# Changing a minibinder against a bacterial peptidase A2 domain-containing protein

Target sequence: MKTYAEQSPYWDTTISPAKSQGEILELLTDFGADATMIGQGESHGQFAWMVRFGWLGRSYRFVFTPLQLQSPGKLYTISGKRLSAEDRARQQMGRIALNFVKAILTAAQMDPDALFGFLELPGARPGSAVPATAAELDVSVLISASSDLFILPAPHGEDSSN

Starting binder: MFFLLEVENGETELILAKDIDRAVDIISRFFARDGIDWELLSATDDTRRLRAWRRGDRENYFNMVLRVQN

Co-folded model of the target and the binder:
């Protein structure tokens, strides 16, 4: 069922989100991506990353959000540093994301269709700042939740696929 | 090299590229997919200042700065 950040892998990490982003970008580049970018922002108060990359003429996107906290707002001291529960969950999210990228890129070497669900599709979506992914075609609720995250307000309801 | 794009609304984008001109090219590719037009406002050896807006809505632009990330 639902698993809290405090009971999940990497909760005790001290590796910064920025270091994890750098490692992810290097993995994508080593895989053969010709364009890589990690966006960081908030949607409905939720911290999120959007990892985008170009590969073999296509564009792909992963979205990561921190795991739910059992004790939000709790303060910790780890290795001499003061961290909130939210800071820890963001560091943890970075390690989870890195390990996800390692695994999915390895799977894509075995089967290129492993990335299909993350393929960005052509055309704007109503109410979204970014295009849909292939996985989002059948789940409009999830598409709405992921699309409010980045840079500009959602585009007006254009269909640019034509 | 890493480059950080800071949008005036607080959002950031981290980019890995061989130089700042390639980083701008990568940004431009993703802007095109998102239906965002942009223009260069100024450039130094380690900085690019950009202005961007949704296609057709130039009056609601936002500013951003691309820098080499240390």
């Amino acid at each position: 069922m639902k698993t809290y950040a405090e009971q999940s892998p990497y909760w005790d990490t001290t590796i910064s989100p920025a270091k994890s982003q750098g490692e992810i970008l290097e993995l994508l580049t080593d895989f053969g991506a010709d364009a890589t970018m990690i966006g960081q922002g908030e949607s409905h108060g939720q911290f999120a990353w959007m990892v985008r990359f170009g590969w073999l003429g296509r564009s792909y996107r992963f979205v990561f959000t921190p795991l739910q906290l059992q004790s939000p707002g709790k303060l910790y001291t780890i290795s001499g540093k003061r961290l909130s529960a939210e800071d820890r969950a963001r560091q943890q999210m970075g390690r989870i994301a890195l390990n996800f990228v390692k695994a999915i890129l390895t799977a894509a070497q075995m089967d290129p269709d492993a990335l299909f669900g993350f393929l960005e599709l052509p055309g704007a979506r109503p109410g979204s700042a970014v295009p849909a992914t292939a996985a989002e075609l059948d789940v409009s609720v999830l598409i709405s939740a992921s699309s409010d995250l980045f840079i500009l307000p959602a585009p007006h309801g254009e269909d640019s696929s034509n | 090299m890493f480059f950080l794009l800071e949008v005036e609304n607080g959002e950031t984008e981290l980019i890995l590229a061989k130089d700042i001109d390639r980083a701008v090219d990568i940004i431009s590719r993703f802007f095109a997919r998102d239906g965002i037009d942009w223009e260069l406002l100024s450039a130094t050896d380690d900085t690019r200042r950009l202005r961007a807006w949704r296609r057709g809505d130039r009056e609601n632009y936002f500013n951003m700065v691309l820098r080499v990330q240390n």

All structures and binding effects here are predictions from evaluating modelled interfaces, not measurements.

## Isoleucine 26 to methionine, phenylalanine 30 to tyrosine

What happens when the binder's helix changes in these two places?

Prediction: Predicted affinity decreases sharply. In the starting design, Ile26 rests on the target's Ala35, and Phe30 on its Ala35, Met37, Arg52 and Phe53. The variant has no reliable pose to explain the loss, so the starting design remains the baseline.

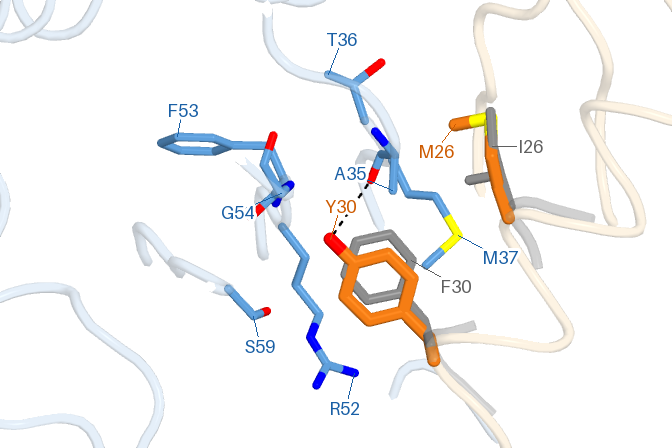
Phenylalanine 30 to tyrosine and isoleucine 26 to methionine near target Ala35, Met37 and Arg52, with old side chains gray, new ones orange and target residues blue. Each close-up shows one of several predicted models, with close polar atoms joined by dashes; a bond that most other predictions lack is treated as absent in the text.

## Isoleucine 26 to threonine, arginine 29 to tyrosine

How does this pair of helix changes fare?

Prediction: The design is predicted to bind more tightly and becomes the baseline. Thr26 only grazes the target. Position 29 trades a salt bridge with target Asp34 for ring packing on Ala35, Gly54 and Ser59 and a hydrogen bond to Arg58's backbone. That broader fit may outweigh the lost charge pair.

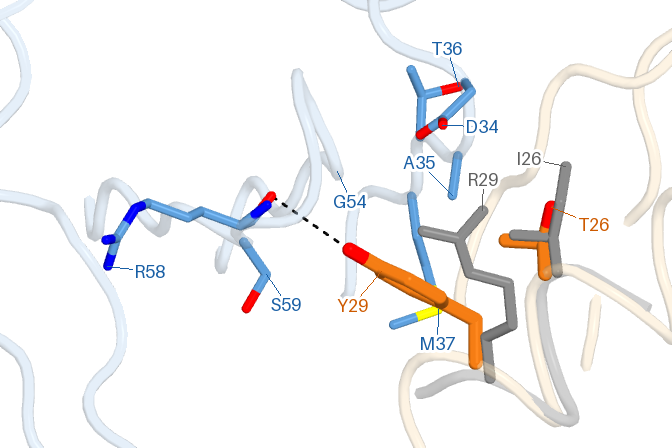
Arginine 29 to tyrosine and isoleucine 26 to threonine, with target Asp34, Ala35 and Ser59.

## Glutamate 13 to valine, leucine 16 to phenylalanine

What do these changes do on the binder's second strand?

Prediction: Predicted affinity decreases. Val13 keeps glutamate's packing on target Met37 and Gly39, while Phe16 holds Leu25 but exchanges Glu26 for Thr29. Binder Ile15 loses target Met37, suggesting a poorer strand fit.

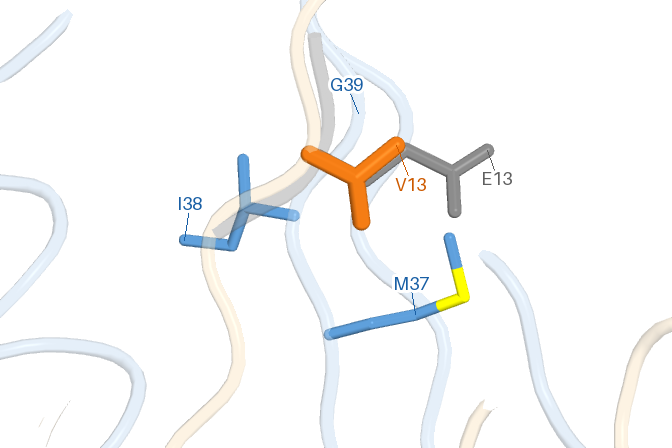
Glutamate 13 to valine beside target Met37 and Gly39.

## Leucine 14 to alanine, arginine 33 to tryptophan

What if a strand residue shrinks while a helix residue grows?

Prediction: The binder is predicted to bind far more weakly. Ala14 keeps the backbone hydrogen bond with target Ile38 but loses leucine's packing on Gln21 and Leu25, a plausible cost. Trp33 spreads across target Arg58, Ser59 and Glu120 to Pro122, without arginine's hydrogen bond to Ser59.

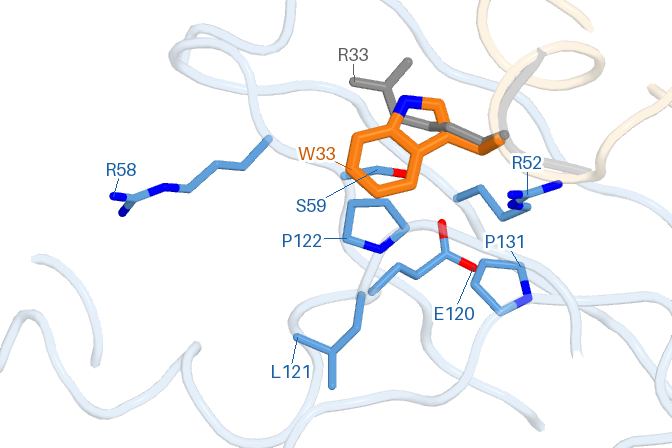
Arginine 33 to tryptophan near target Ser59 and Glu120.

## Isoleucine 15 to valine, aspartate 34 to asparagine

How do two conservative changes, in strand and helix, play out?

Prediction: Predicted affinity decreases steeply, and no dependable pose emerges. Binder Ile15 normally contacts target Met37, and binder Asp34 forms a salt bridge with target Arg52. Valine is shorter and asparagine uncharged, so either contact could suffer.

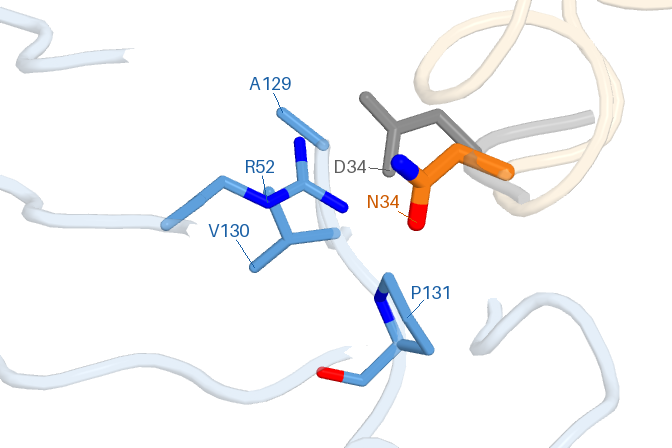
Aspartate 34 to asparagine near target Arg52, overlaid on the baseline pose.

## Phenylalanine 2 to leucine, leucine 16 to asparagine

What follows from changing two strand residues facing a target helix?

Prediction: Predicted affinity decreases and the pose shifts. Phe2 covers target Gly22, Leu25 and Glu26, whereas Leu2 merely brushes Leu25. Asn16 keeps target Leu25 and hydrogen-bonds to Thr29 but loses Glu26. Thinner hydrophobic cover may be responsible.

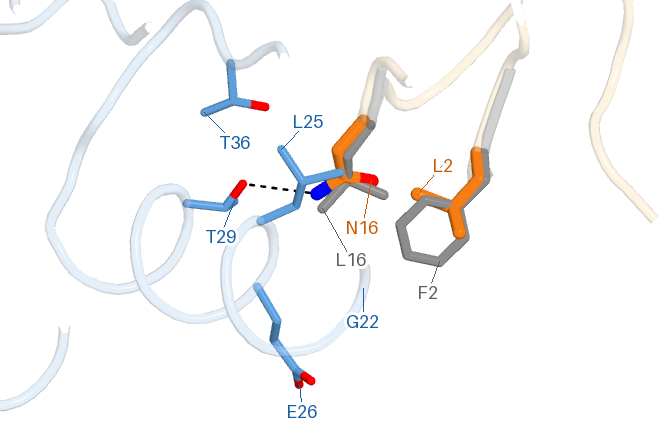
Leucine 16 to asparagine and phenylalanine 2 to leucine, with target Leu25, Glu26 and Thr29.

## Threonine 12 to valine, aspartate 34 to leucine

What if these polar strand and helix residues become hydrophobic?

Prediction: This design is predicted to bind more weakly, in a shifted pose. Val12 preserves the backbone hydrogen bond with target Gln40. Leu34 lies against target Arg52 and Pro131, but that packing may not repay the lost salt bridge.

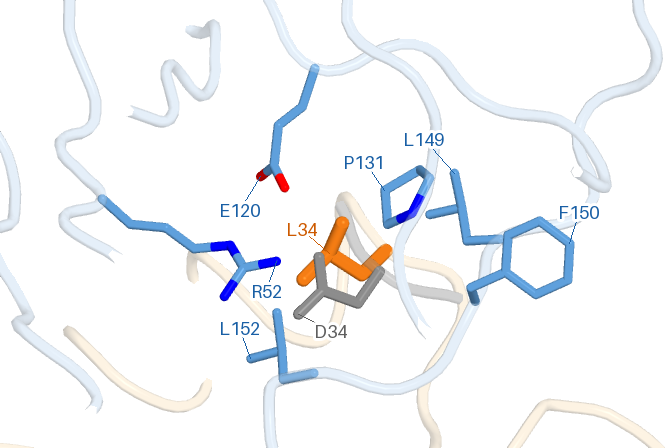
Aspartate 34 to leucine near target Arg52 and Pro131.

## Leucine 14 to tryptophan, threonine 26 to methionine

How does the interface respond to larger residues on strand and helix?

Prediction: Predicted affinity decreases greatly, with no trustworthy pose. Tryptophan may overfill Leu14's place against target Gln21 and Leu25. Methionine at binder position 26 also appeared in an earlier large loss, so either change could be responsible.

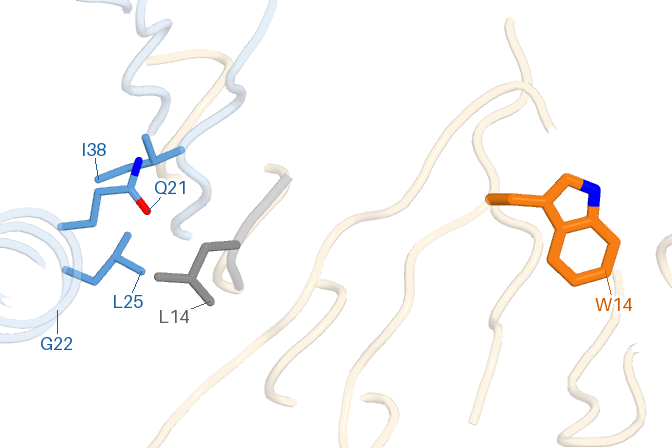
Leucine 14 to tryptophan near target Gln21 and Leu25, overlaid on the baseline pose.

## Phenylalanine 3 to alanine, glutamate 8 to aspartate

What comes of shortening residues in the first strand and following loop?

Prediction: Predicted affinity increases, making this the baseline. Neither position steadily touches the target, before or after. Binder Leu16 gains a backbone hydrogen bond to target Thr36 while binder Tyr29 loses its bond to Arg58, so the contacts offer no clear explanation.

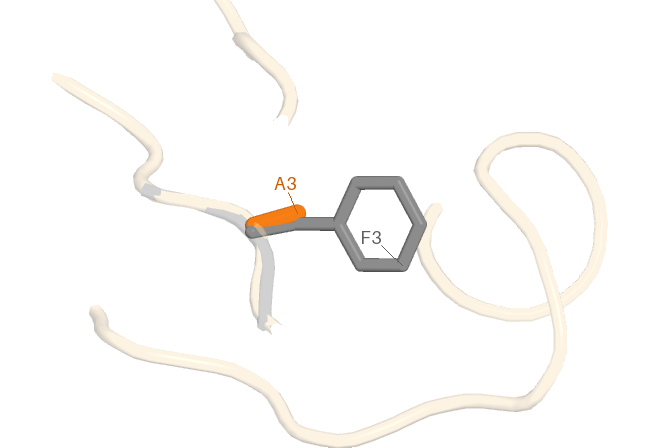
Phenylalanine 3 to alanine, with no target residue close enough to draw.

## Glutamate 13 to alanine, tryptophan 38 to tyrosine

And smaller side chains on the second and third strands?

Prediction: The binder is predicted to bind more tightly, and both changes join the baseline. Ala13 retains target Met37 but gives up glutamate's packing and hydrogen bond at Gly39. Position 38 has no steady target contact either way. These contacts leave the gain unexplained.

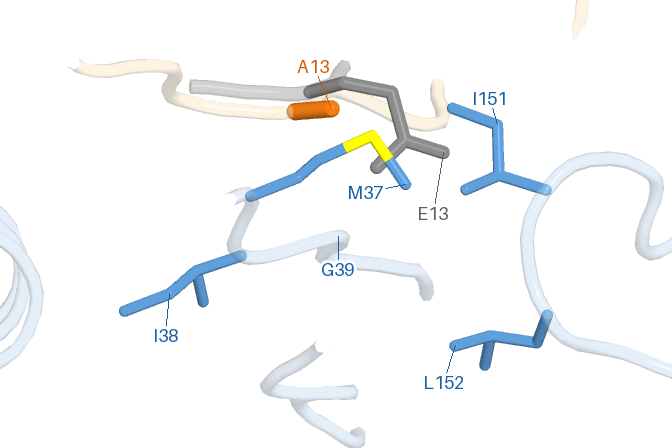
Glutamate 13 to alanine beside target Met37 and Gly39.

## Arginine 33 to glutamate, phenylalanine 62 to tryptophan

What does a charge reversal on the helix do alongside a larger fifth-strand ring?

Prediction: Predicted affinity holds about steady, and the baseline stays. In a shifted pose, Glu33 still hydrogen-bonds to target Ser59 and gains a salt bridge with Arg52, perhaps offset by nearby, negative Glu120. Position 62 moves from target Phe150 to Leu152.

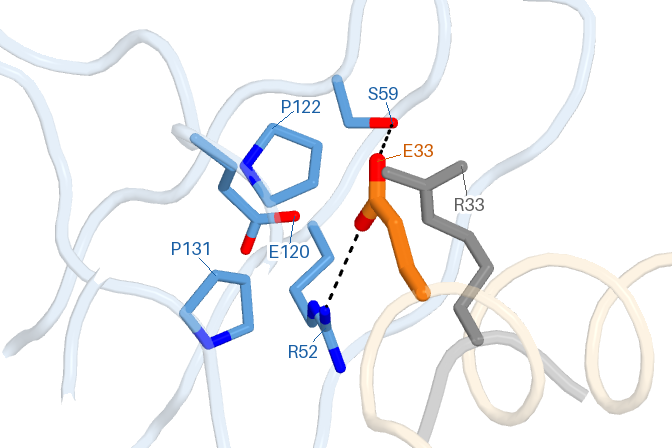
Arginine 33 to glutamate among target Arg52, Ser59 and Glu120.

## Threonine 12 to serine, arginine 33 to alanine

What if both the strand and helix are trimmed?

Prediction: Predicted affinity is essentially unchanged, so neither change is kept. Ser12 adds a hydrogen bond to target Gln40 beside the existing backbone one. Ala33 lets go of target Ser59, which binder Tyr29 now hydrogen-bonds to, suggesting the arginine is dispensable.

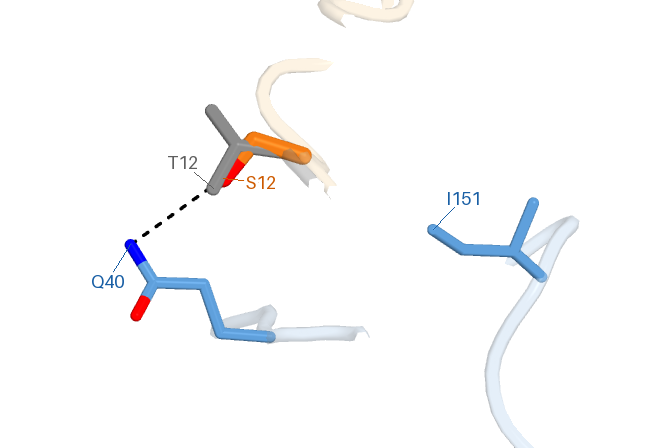
Threonine 12 to serine beside target Gln40.

## Asparagine 9 to leucine, phenylalanine 30 to glutamine

How does a more hydrophobic loop combine with a more polar helix?

Prediction: Predicted affinity decreases as the pose shifts. Leu9 loses asparagine's hydrogen bond to target Asp148's backbone. Gln30 hydrogen-bonds to target Ala35 and Arg52 and keeps Met37, but loses Phe53. Polar bonds may substitute poorly for the ring here.

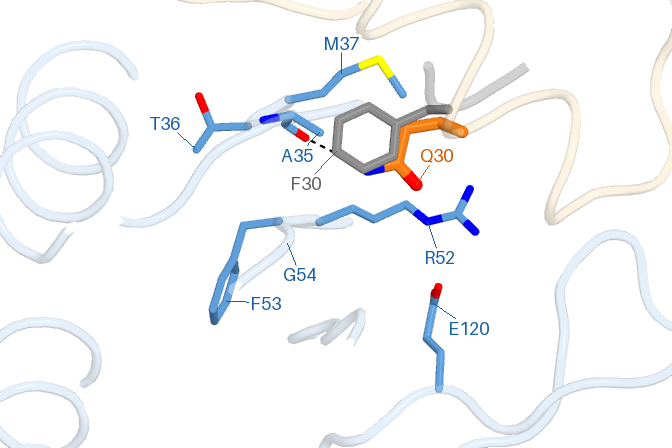
Phenylalanine 30 to glutamine among target Ala35, Met37, Arg52 and Phe53.

## Leucine 16 to lysine, phenylalanine 31 to isoleucine

What does a positive charge on the strand do, paired with a smaller helix residue?

Prediction: The design is predicted to bind about as tightly as the baseline, which stands. Lys16's long chain preserves packing on target Leu25 and Glu26 and reaches Thr29, while its tip forms a salt bridge with Glu26. Ile31 loses only a glancing contact with target Phe150.

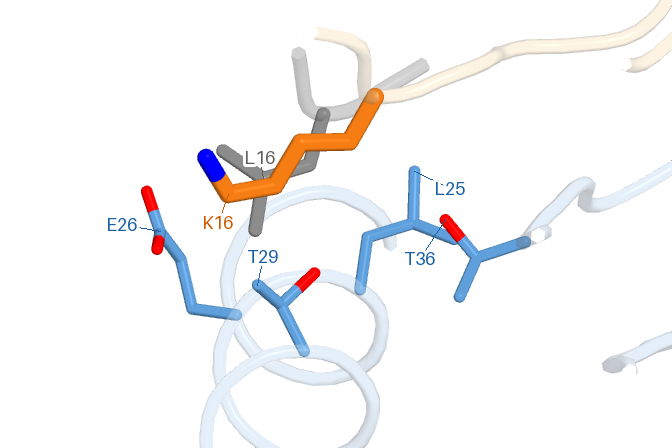
Leucine 16 to lysine near target Leu25, Glu26 and Thr29.

## Leucine 5 to phenylalanine, glutamate 11 to proline

What happens when rings enter the first two strands?

Prediction: Predicted affinity decreases, and the pose moves. Position 5 still lacks steady target contact. Glu11 packs along target Leu149 to Ile151 and hydrogen-bonds to the backbone of Phe150 to Leu152. Pro11 keeps only Phe150 packing, probably releasing an anchor on this loop.

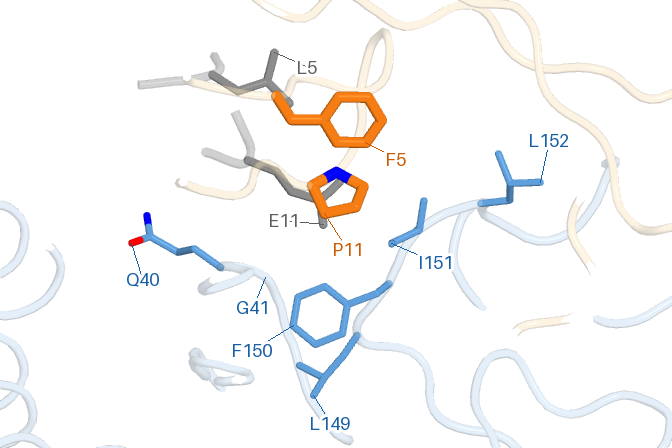
Glutamate 11 to proline and leucine 5 to phenylalanine, with target Leu149 to Leu152.

## Threonine 26 to leucine, phenylalanine 62 to leucine

How does leucine fare at these helix and strand positions?

Prediction: The binder is predicted to bind much more weakly. Leu26 presses on target Ala35, which threonine only skims, and Leu62 leaves target Phe150 for Ile151 and Leu152. As with methionine, a longer side chain at 26 accompanies a large loss, hinting at limited room.

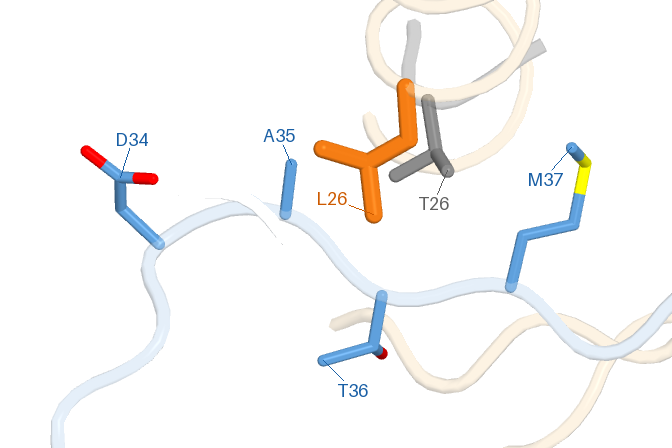
Threonine 26 to leucine near target Ala35.

## Arginine 54 to tryptophan, phenylalanine 62 to isoleucine

What if both of these strand residues touching target Phe150 change?

Prediction: Predicted affinity barely moves, and the baseline is retained. Arg54's packing and hydrogen bond at target Phe150 give way to Trp54 packing on Ala129, Leu152, Pro153 and Pro155 and bonding to Pro153's backbone. Ile62 moves to target Leu152. The new contacts seem to compensate.

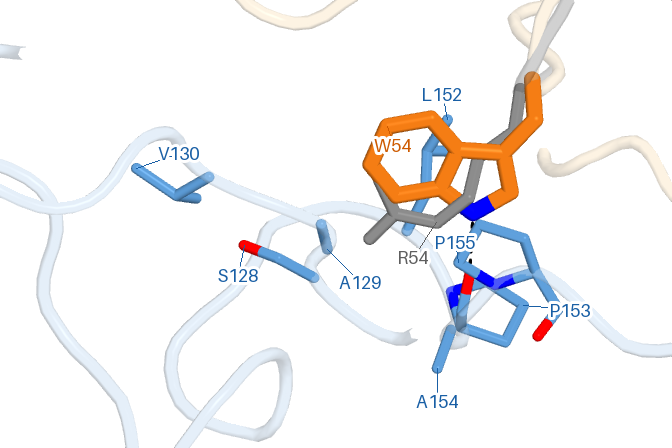
Arginine 54 to tryptophan near target Ala129, Leu152 and Pro153.

## Leucine 5 to tryptophan, arginine 54 to glutamine

What comes of enlarging a first-strand residue and neutralizing one on the fourth?

Prediction: Predicted affinity decreases substantially, with a shifted pose. Trp5 newly reaches target Leu152, but Gln54 abandons Phe150 and scarcely meets Ala129. Unlike tryptophan at 54, glutamine finds little replacement contact, which may contribute.

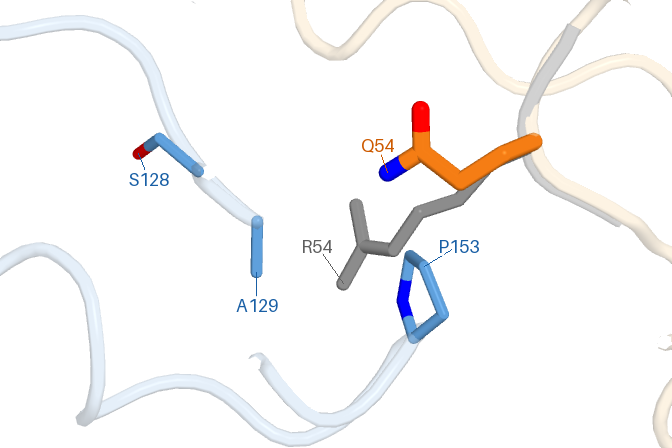
Arginine 54 to glutamine near target Ala129 and Pro153.

## Phenylalanine 30 to glycine, arginine 33 to glutamate

What happens when the helix loses a ring and reverses a charge?

Prediction: This design is predicted to bind far more weakly. Gly30 loses nearly all the ring's packing, and glycine also tends to destabilize helices. Glu33 hydrogen-bonds to target Ser59 near Glu120, now without the Arg52 salt bridge. Since Glu33 was tolerated earlier, glycine is the likelier cause.

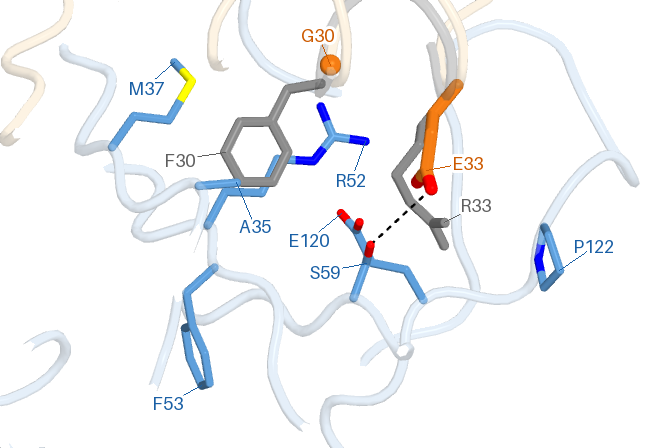
Arginine 33 to glutamate and phenylalanine 30 to glycine, with target Met37, Arg52 and Glu120.

## The final design

The best design carries Ala3, Asp8, Ala13, Thr26, Tyr29 and Tyr38. It is predicted to bind far more tightly than the starting binder, with a confidently modelled interface.

Final sequence: MFALLEVDNGETALILAKDIDRAVDTISYFFARDGIDYELLSATDDTRRLRAWRRGDRENYFNMVLRVQN

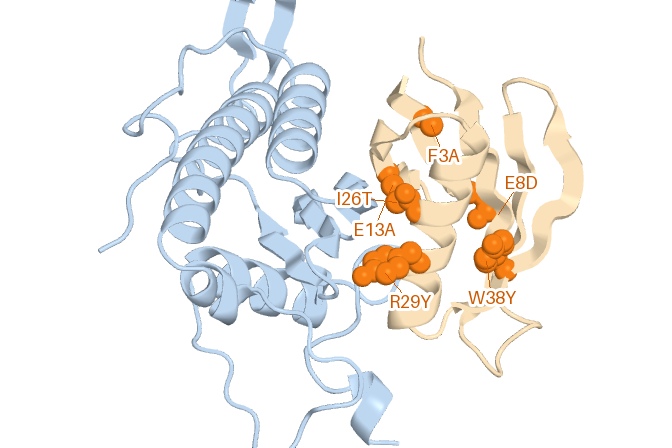
The final complex, with target pale blue, binder pale orange and changed side chains as orange spheres.

## What this target wants

Changes came in pairs, so individual preferences are inferences. The predictions favor a binder strand that pairs through backbone hydrogen bonds at positions 12 and 14 with target Gln40 and Ile38, with small Ala13 and hydrophobic Ile15 against Met37. Binder Phe2, Leu14 and leucine or lysine at 16 cover the target helix around Leu25.

On the binder's helix, they favor compact Thr26, aromatic Tyr29 and Phe30 over the target's sheet, and negative Asp34 opposite target Arg52. Position 33 is more forgiving. The target loop around Phe150 suits binder Glu11's hydrogen bonds and a large side chain at 54.

The predictions argue against methionine or leucine at 26, alanine or tryptophan at 14, proline at 11, replacing Phe30, and removing the charge at 34.